User: What chemical problem does this site on CheX, a chemotaxis protein from Bacillaceae, pose for a 63-residue minibinder?

Target: MREVKVESKHNFIVKESINGMIKSVMDIIPTETKVDSPSLIKKEFYKREMGVLIGLTGNLSGQVLIEGDKDAFNFIAQSMYGMALEGEMLESFIGELGNMISGNMITNISKKEISLDISPPTVIVGVSKFTAFENGIQLGVNLSENDKITIVLMIKEEAVV

Starting binder: SDEYEIEIAYIFVETAIELGNENLIERAQKTVDYYEENKDKLSGEQLELLKEAKEMLEEYKKQ

Computed backbone of the complex, before any changes:
């Protein structure tokens, strides 16, 4: 049924990427997380104060952005390291968190015979506008009553591999 | 576009059930309820996906 109007292979890869990302977030972040229903972003969005951008290549092309406020990332750092981080230490942590979440995600989907590679993380400091993507899938990850990070999976229409 | 959003919601229901996580199940149910309340905006194909998603959640909850 789901294969009638949309390419079956592309939908399968997108589906498994979303599933793999949700599983990865829940596995990597040590505190209880509440993942919101995925939603589409069709034109533009603004990244909050801190973020990490990781490129995806292989059976799917695109980017993963993990973004949030400094306090949200420090909530995670406190859980993992027992202390808040600042400056370059926080930036380095955000890069490593991006690697852990994205790396675990591609490990999860490799079990479904989907092959992806990730780029080195690019940490982005400051509010930034993101545009010109074909499909943005947003996952809200609630860490506490007041702390949230957002993962945006920006997928290009299927590229020739 | 609109059909793609319903497919994403369907995927979320599948993920919630596969992981068996109560917070995900609760949020998946809220998503299904949202589309149910807005079903006058859905095509026949989208209504079938919504029906399947509802049935999956109902079946899960019987266990």
């Amino acid at each position: 049924m789901r294969e009638v109007k949309v390419e079956s292979k592309h939908n399968f890869i997108v589906k498994e990427s979303i599933n793999g990302m949700i599983k990865s977030v829940m596995d990597i972040i040590p505190t209880e997380t509440k993942v919101d229903s995925p939603s589409l972003i069709k034109k533009e969005f603004y990244k909050r104060e801190m973020g990490v951008l990781i490129g995806l290549t292989g059976n799917l092309s695109g980017q993963v952005l993990i973004e949030g406020d400094k306090d949200a990332f420090n909530f995670i750092a406190q859980s993992m390291y027992g202390m808040a981080l600042e400056g370059e230490m926080l930036e380095s942590f955000i890069g490593e968190l991006g690697n852990m979440i994205s790396g675990n995600m591609i490990t999860n989907i490799s079990k479904k015979e989907i092959s992806l590679d990730i780029s080195p993380p690019t940490v982005i400091v400051g509010v930034s506008k993101f545009t010109a993507f074909e499909n943005g899938i947003q996952l809200g990850v609630n860490l506490s009553e007041n702390d949230k990070i957002t993962i945006v999976l920006m997928i290009k229409e299927e590229a020739v591999v | 576009s609109d059909e793609y959003e319903i497919e994403i919601a369907y995927i979320f229901v599948e993920t919630a059930i596969e992981l068996g996580n109560e917070n995900l199940i609760e949020r998946a149910q809220k998503t299904v309820d949202y589309y149910e309340e807005n079903k006058d905006k859905l095509s026949g194909e989208q209504l079938e996906l919504l029906k399947e998603a509802k049935e999956m959640l109902e079946e899960y909850k019987k266990q």

Model: The site spans helices, strands and loops, with hydrophobic side chains scattered among charged and polar ones. A binder has to cover the greasy patches without stranding polar groups away from water. Every structure and change in binding here comes from prediction, not measurement. The starting binder is our initial incumbent, the best design so far, and has no reliable modelled placement on CheX.

User: What does the binder mutation Ile8Asn do?

Model: It ranks lower. A hydrophobic side chain in helix 1 becomes a polar amide, but neither version docks convincingly, so contacts cannot explain the drop.

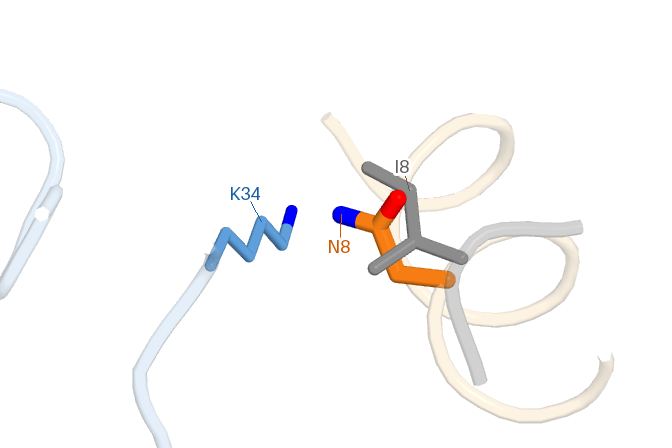
Ile8Asn near target Lys34, with the old binder laid onto the new pose, the old side chain gray, the new one orange and target residues blue. Dashes in these pictures mark polar contacts in a single prediction; the text counts only contacts that most of the models share.

User: And Leu24Met with Leu49Val?

Model: The pair is predicted to be harmless, ranking about level. Met24 in helix 2 rests against target Ile22, and Val49 in helix 3 grazes target Lys5. These contacts bring no clear gain, so the starting binder stays.

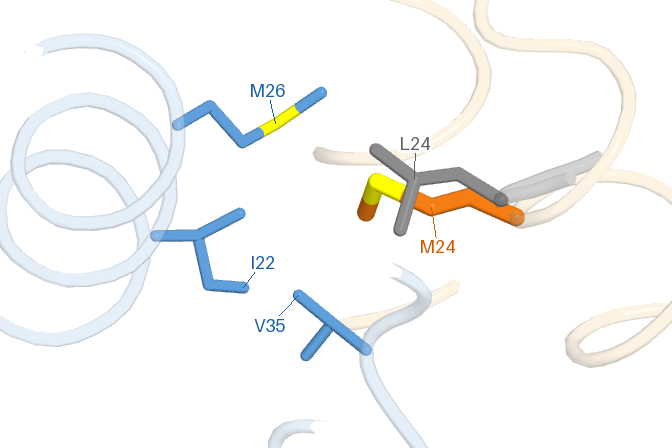
Leu24Met with target Ile22, Met26 and Val35.

User: What about Glu7Phe with Leu19Ile?

Model: This design ranks higher and becomes the incumbent. Helix 1 now has a defined placement, with Phe7 against target Asn11 and Ile19 against target Lys23 and Met26. Both offer nonpolar surface for packing, though their separate shares of the gain are unknown.

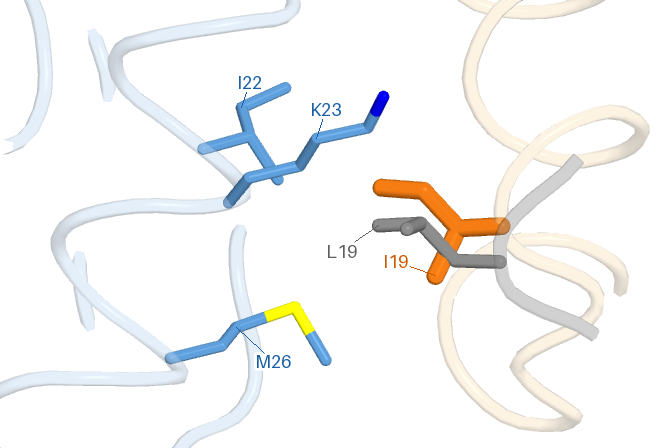
Leu19Ile with target Ile22, Lys23 and Met26.

User: How does Glu18Ser fare?

Model: It ranks far lower. In the incumbent, Glu18 on helix 1 hydrogen-bonds to target Asn19 and forms a salt bridge with target Lys23. Serine is uncharged and probably too short to reach them, and the binder loses its defined placement.

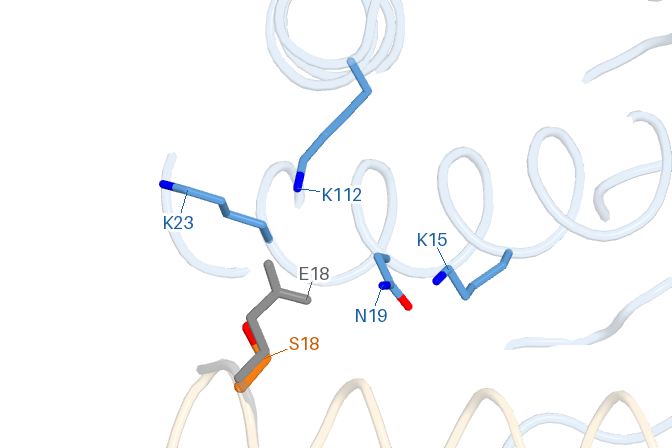
Glu18Ser with target Lys15, Asn19, Lys23 and Lys112.

User: Suppose it is Glu18Arg, together with Asn23Glu?

Model: That is predicted to be very harmful. No reliable docking remains. Arginine has length, but brings positive charge where Glu18 pairs with a target lysine. Binder Asn23, which lies against target Lys34 from helix 2, also changes, so the blame may be shared.

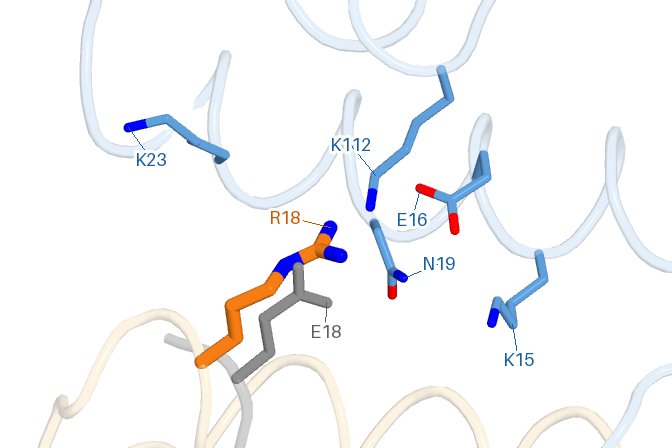
Glu18Arg with target Lys15, Glu16, Asn19 and Lys23.

User: And Glu18Gly with Asn21Leu?

Model: The design ranks much lower. Its placement is uncertain. Glycine removes the carboxylate and tends to loosen helices, while leucine replaces a loop residue that rests on target Met26. All three Glu18 replacements fit the inference that this spot favors a long acidic side chain, though only serine isolates the position.

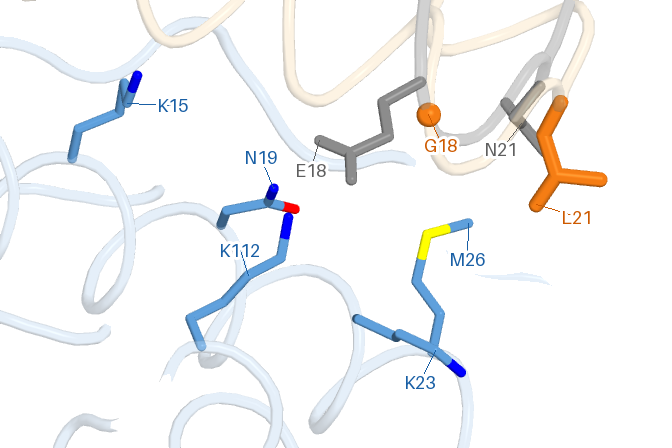
Glu18Gly and Asn21Leu with target Asn19, Lys23 and Met26.

User: What comes of Phe12Tyr with Arg27Ile?

Model: Together they rank lower. On helix 1, Tyr12 keeps phenylalanine's packing on target Ile22, Ser37 and Pro38, adds Asp36, and hydrogen-bonds to the target's Val35 backbone. On helix 2, Ile27 merely brushes target Val35 and Ser37, giving up arginine's salt bridge with Asp36. Binder Tyr4 also leaves target Asn135, and binder Thr31 loses its hydrogen bond to target Ser37. The lost salt bridge is a plausible cause, but is not isolated.

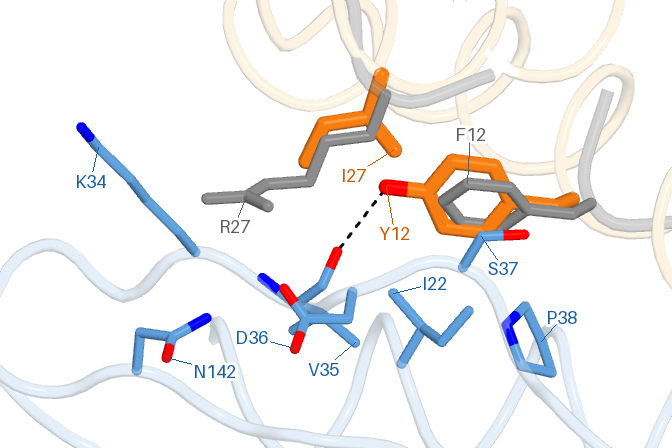
Phe12Tyr and Arg27Ile with target Ile22, Val35, Asp36, Ser37 and Pro38.

User: How about Phe12Glu with Leu24Val?

Model: The combination is predicted to be harmful. It has no dependable binding mode. Glutamate puts a charge where the ring covers target Ile22 and Pro38, which is probably costly. Valine shortens a leucine that only skims target Ile22, Met26 and Val35.

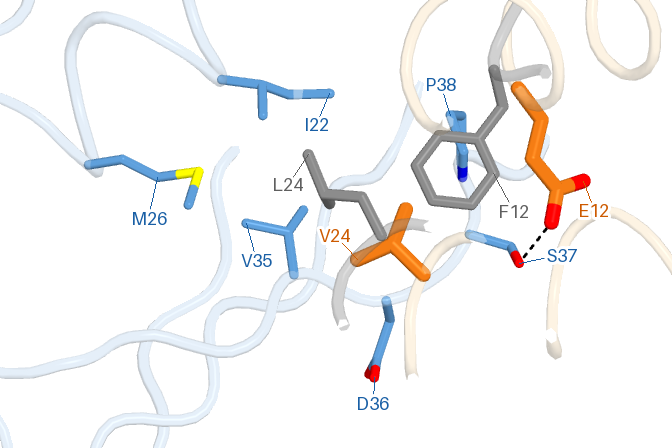
Phe12Glu and Leu24Val with target Ile22, Met26, Val35 and Pro38.

User: What does Ile8Leu do?

Model: It ranks far higher, and joins Phe7 and Ile19 in the incumbent. Ile8 sits on target Pro38, Leu40 and Ile137; Leu8 keeps the first two and trades Ile137 for Ser39. Leucine branches farther from the backbone and suits helices better, which may let the binder settle differently. Helix 2 shifts its contacts too: binder Asn23 hydrogen-bonds to target Glu32, Leu24 packs against target Ile22, and Arg27 against target Lys34. Binder Tyr4 and Thr31 lose their links to target Asn135 and Ser37.

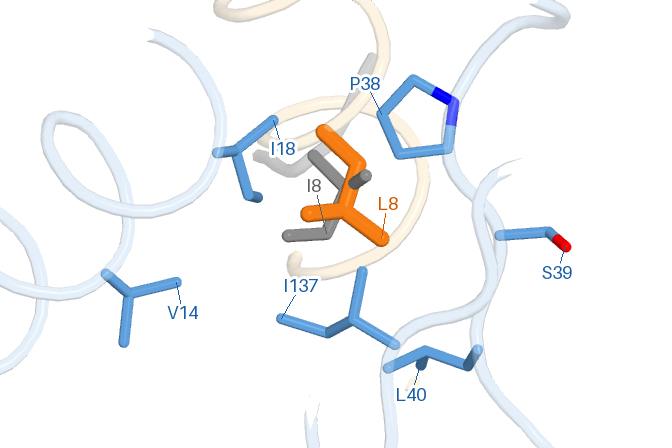
Ile8Leu with target Pro38, Ser39, Leu40 and Ile137.

User: And Thr15His with Asn23Ser?

Model: This pair ranks far lower. Thr15, on helix 1, hydrogen-bonds to target Asn19 and nestles against it and Ile22. Histidine may be too bulky there, while serine may fall short of binder Asn23's partners, target Glu32 and Lys34. The variant has no trustworthy placement to settle the question.

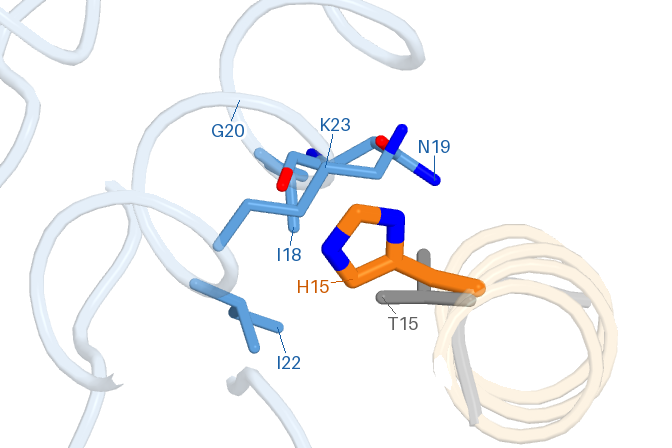
Thr15His near target Ile18, Asn19 and Ile22, with the variant laid onto the earlier design's pose.

User: What happens with Glu5Asp and Phe7Leu?

Model: They are predicted to be harmful. Both shrink side chains on helix 1. Glu5 leans on target Leu40, whereas Asp5 only grazes Leu40 and Lys42, and Leu7 hardly reaches the target Asn11 that Phe7 covers. Binder Ile19 also loses target Met26. A new salt bridge from binder Asp2 to target Lys42 apparently cannot offset the thinner packing.

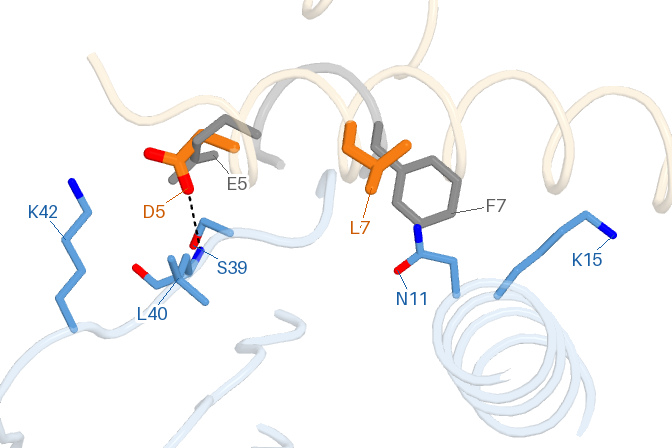
Glu5Asp and Phe7Leu with target Asn11, Leu40 and Lys42.

User: Phe7Tyr with Phe12Pro?

Model: The result ranks much lower. Docking becomes unreliable. Tyr7 only adds a hydroxyl to the ring beside target Asn11, so proline is the likelier cause: it disrupts helical hydrogen bonding and removes the ring spanning target Ile22 and the stretch from Val35 to Pro38.

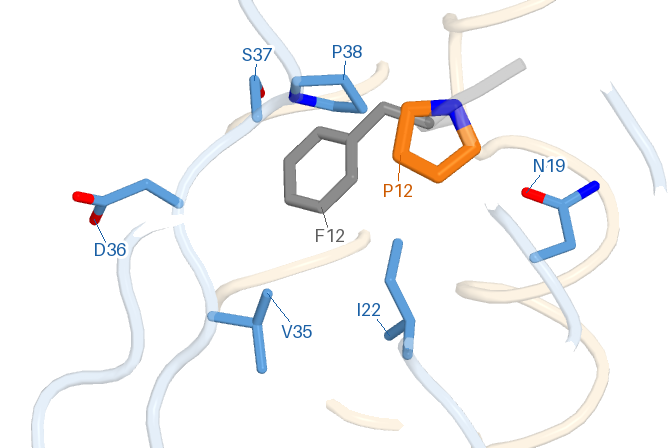
Phe12Pro with target Ile22, Val35, Asp36, Ser37 and Pro38.

User: What about Phe12Ile alone?

Model: It is predicted to be very harmful. The binder no longer finds a clear placement. Isoleucine is hydrophobic too, so greasiness seems insufficient; covering target Ile22 and the neighboring loop probably takes a broad, flat ring.

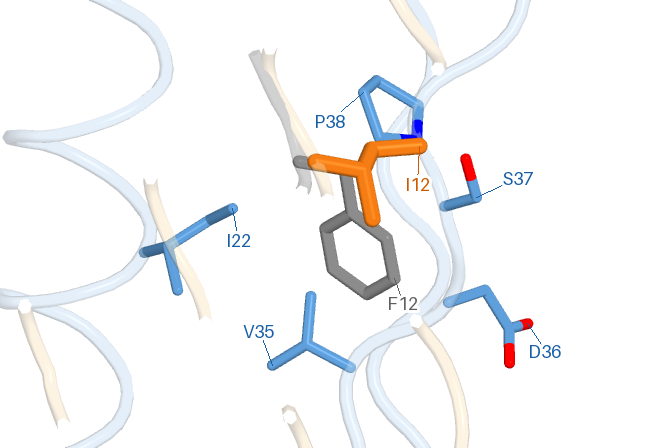
Phe12Ile near target Ile22, Val35 and Pro38, with the variant laid onto the earlier design's pose.

User: And Thr15Tyr with Asn21Ala?

Model: That design ranks far lower. It lacks a convincing docked structure. Tyrosine puts a large ring where threonine fits against target Asn19 and Ile22, and alanine trims the loop residue touching target Met26. As with histidine, crowding at binder position 15 is plausible, but a second mutation clouds the reading.

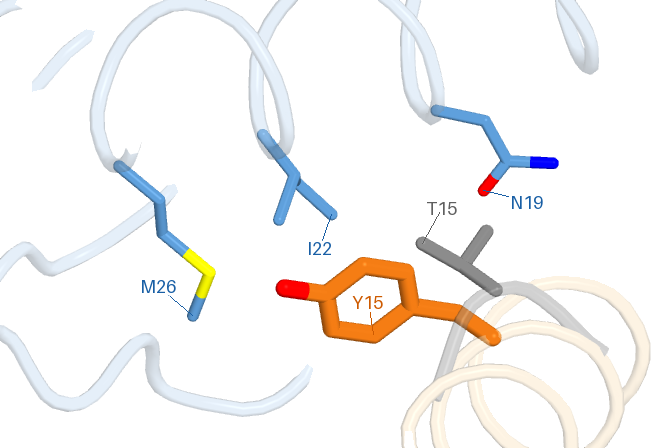
Thr15Tyr with target Asn19, Ile22 and Met26.

User: How does Glu14Ile compare?

Model: It ranks about the same, so the incumbent stays. On helix 1, Glu14 just brushes target Lys15, whereas Ile14 packs against target Val4. Binder Glu18 switches its salt bridge from target Lys23 to Lys15, binder Ile19 gains target Ile22, and binder Thr15 loses its hydrogen bond to target Asn19. The gains and losses seem to cancel.

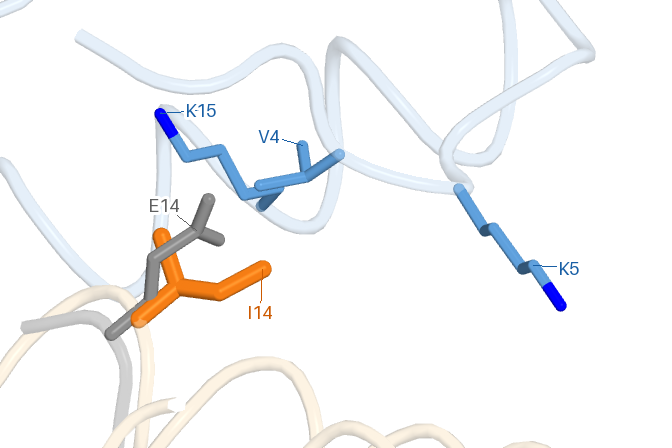
Glu14Ile with target Val4, Lys5 and Lys15.

User: What of Ile11Val with Phe12Tyr?

Model: The pair is predicted to be helpful, and both mutations enter the incumbent. Val11, on helix 1, keeps isoleucine's packing against target Lys15 and Ile18 with less bulk. Tyr12 still covers target Ile22 and Asp36 through Pro38, and now hydrogen-bonds to the Val35 backbone, a natural partner for a hydroxyl. Binder Asn23, Leu24 and Thr31 give up contacts with target Glu32, Ile22 and Ser37, respectively. Tyr12 ranks lower in the earlier pairing with Ile27, so its value may depend on context, and neither mutation earns sole credit here.

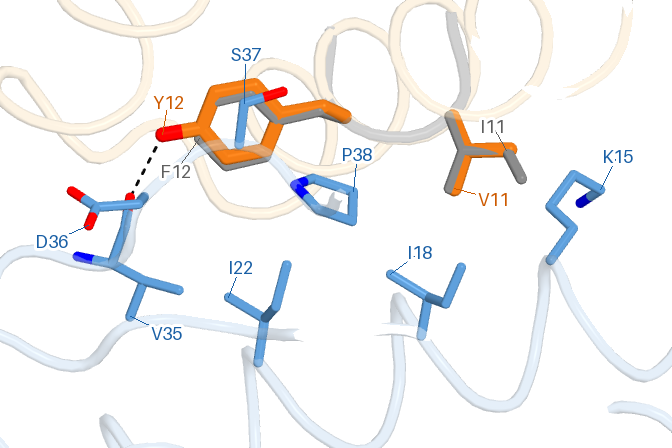
Ile11Val and Phe12Tyr with target Lys15, Ile18, Ile22, Val35 and Pro38.

User: And Tyr4Met with Lys30Ala?

Model: These are predicted to be harmless, with no real change in rank, and are not carried forward. Met4 on helix 1 lies against target Leu40 as tyrosine does, suggesting that either supplies enough nonpolar surface. Position 30 on helix 2 makes no lasting target contact with either side chain.

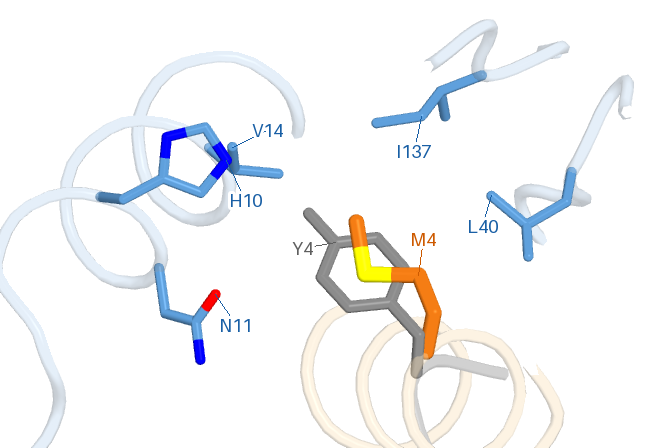
Tyr4Met with target His10, Asn11, Val14, Leu40 and Ile137.

User: What do Leu8Asn and Leu24Phe do?

Model: They rank far lower. No reliable placement survives. Asparagine puts a polar amide where leucine covers target Pro38, Ser39 and Leu40, echoing the drop with Ile8Asn. Phenylalanine may also crowd target Met26 and Val35, where binder Leu24 sits.

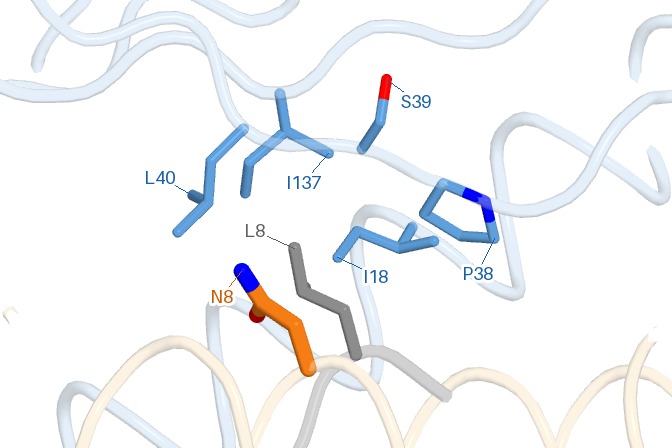
Leu8Asn with target Ile18, Pro38, Ser39, Leu40 and Ile137.

User: Which design is best overall?

Model: The incumbent carrying Glu7Phe, Ile8Leu, Ile11Val, Phe12Tyr and Leu19Ile. It ranks far higher than the start and has a confidently predicted interface.

Its sequence: SDEYEIFLAYVYVETAIEIGNENLIERAQKTVDYYEENKDKLSGEQLELLKEAKEMLEEYKKQ

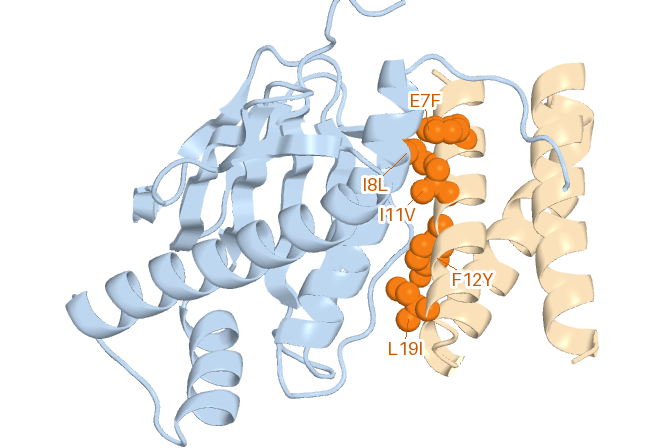
The whole final complex, with the target pale blue, the binder pale orange and side chains that differ from the start as orange spheres.

User: So what does this target want from a binder?

Model: The predictions favor an interface carried mainly by binder helix 1. The clearest evidence supports leucine at position 8, against target Pro38 through Leu40; an aromatic ring at 12, between target Ile22 and the Val35 to Pro38 loop; and glutamate at 18. That glutamate hydrogen-bonds to target Asn19 in the best design, while its lysine partners vary between models.

Paired mutations lend weaker support to binder Phe7 against target Asn11, Val11 against target Lys15 and Ile18, a compact Thr15 bonding to target Asn19, and Ile19 against target Lys23 and Met26. From helix 2, Leu24 covers target Met26 and Val35, and Arg27 pairs with target Asp36. Binder positions 4, 14 and 30 tolerate the replacements tried, although Glu14 forms a salt bridge with target Lys15 in the best design.

The predictions argue against asparagine at binder position 8, losing the ring at 12, and removing the acid at 18. More tentatively, they disfavor bulky rings at 15, shorter side chains at 5 and 7, and giving up Arg27.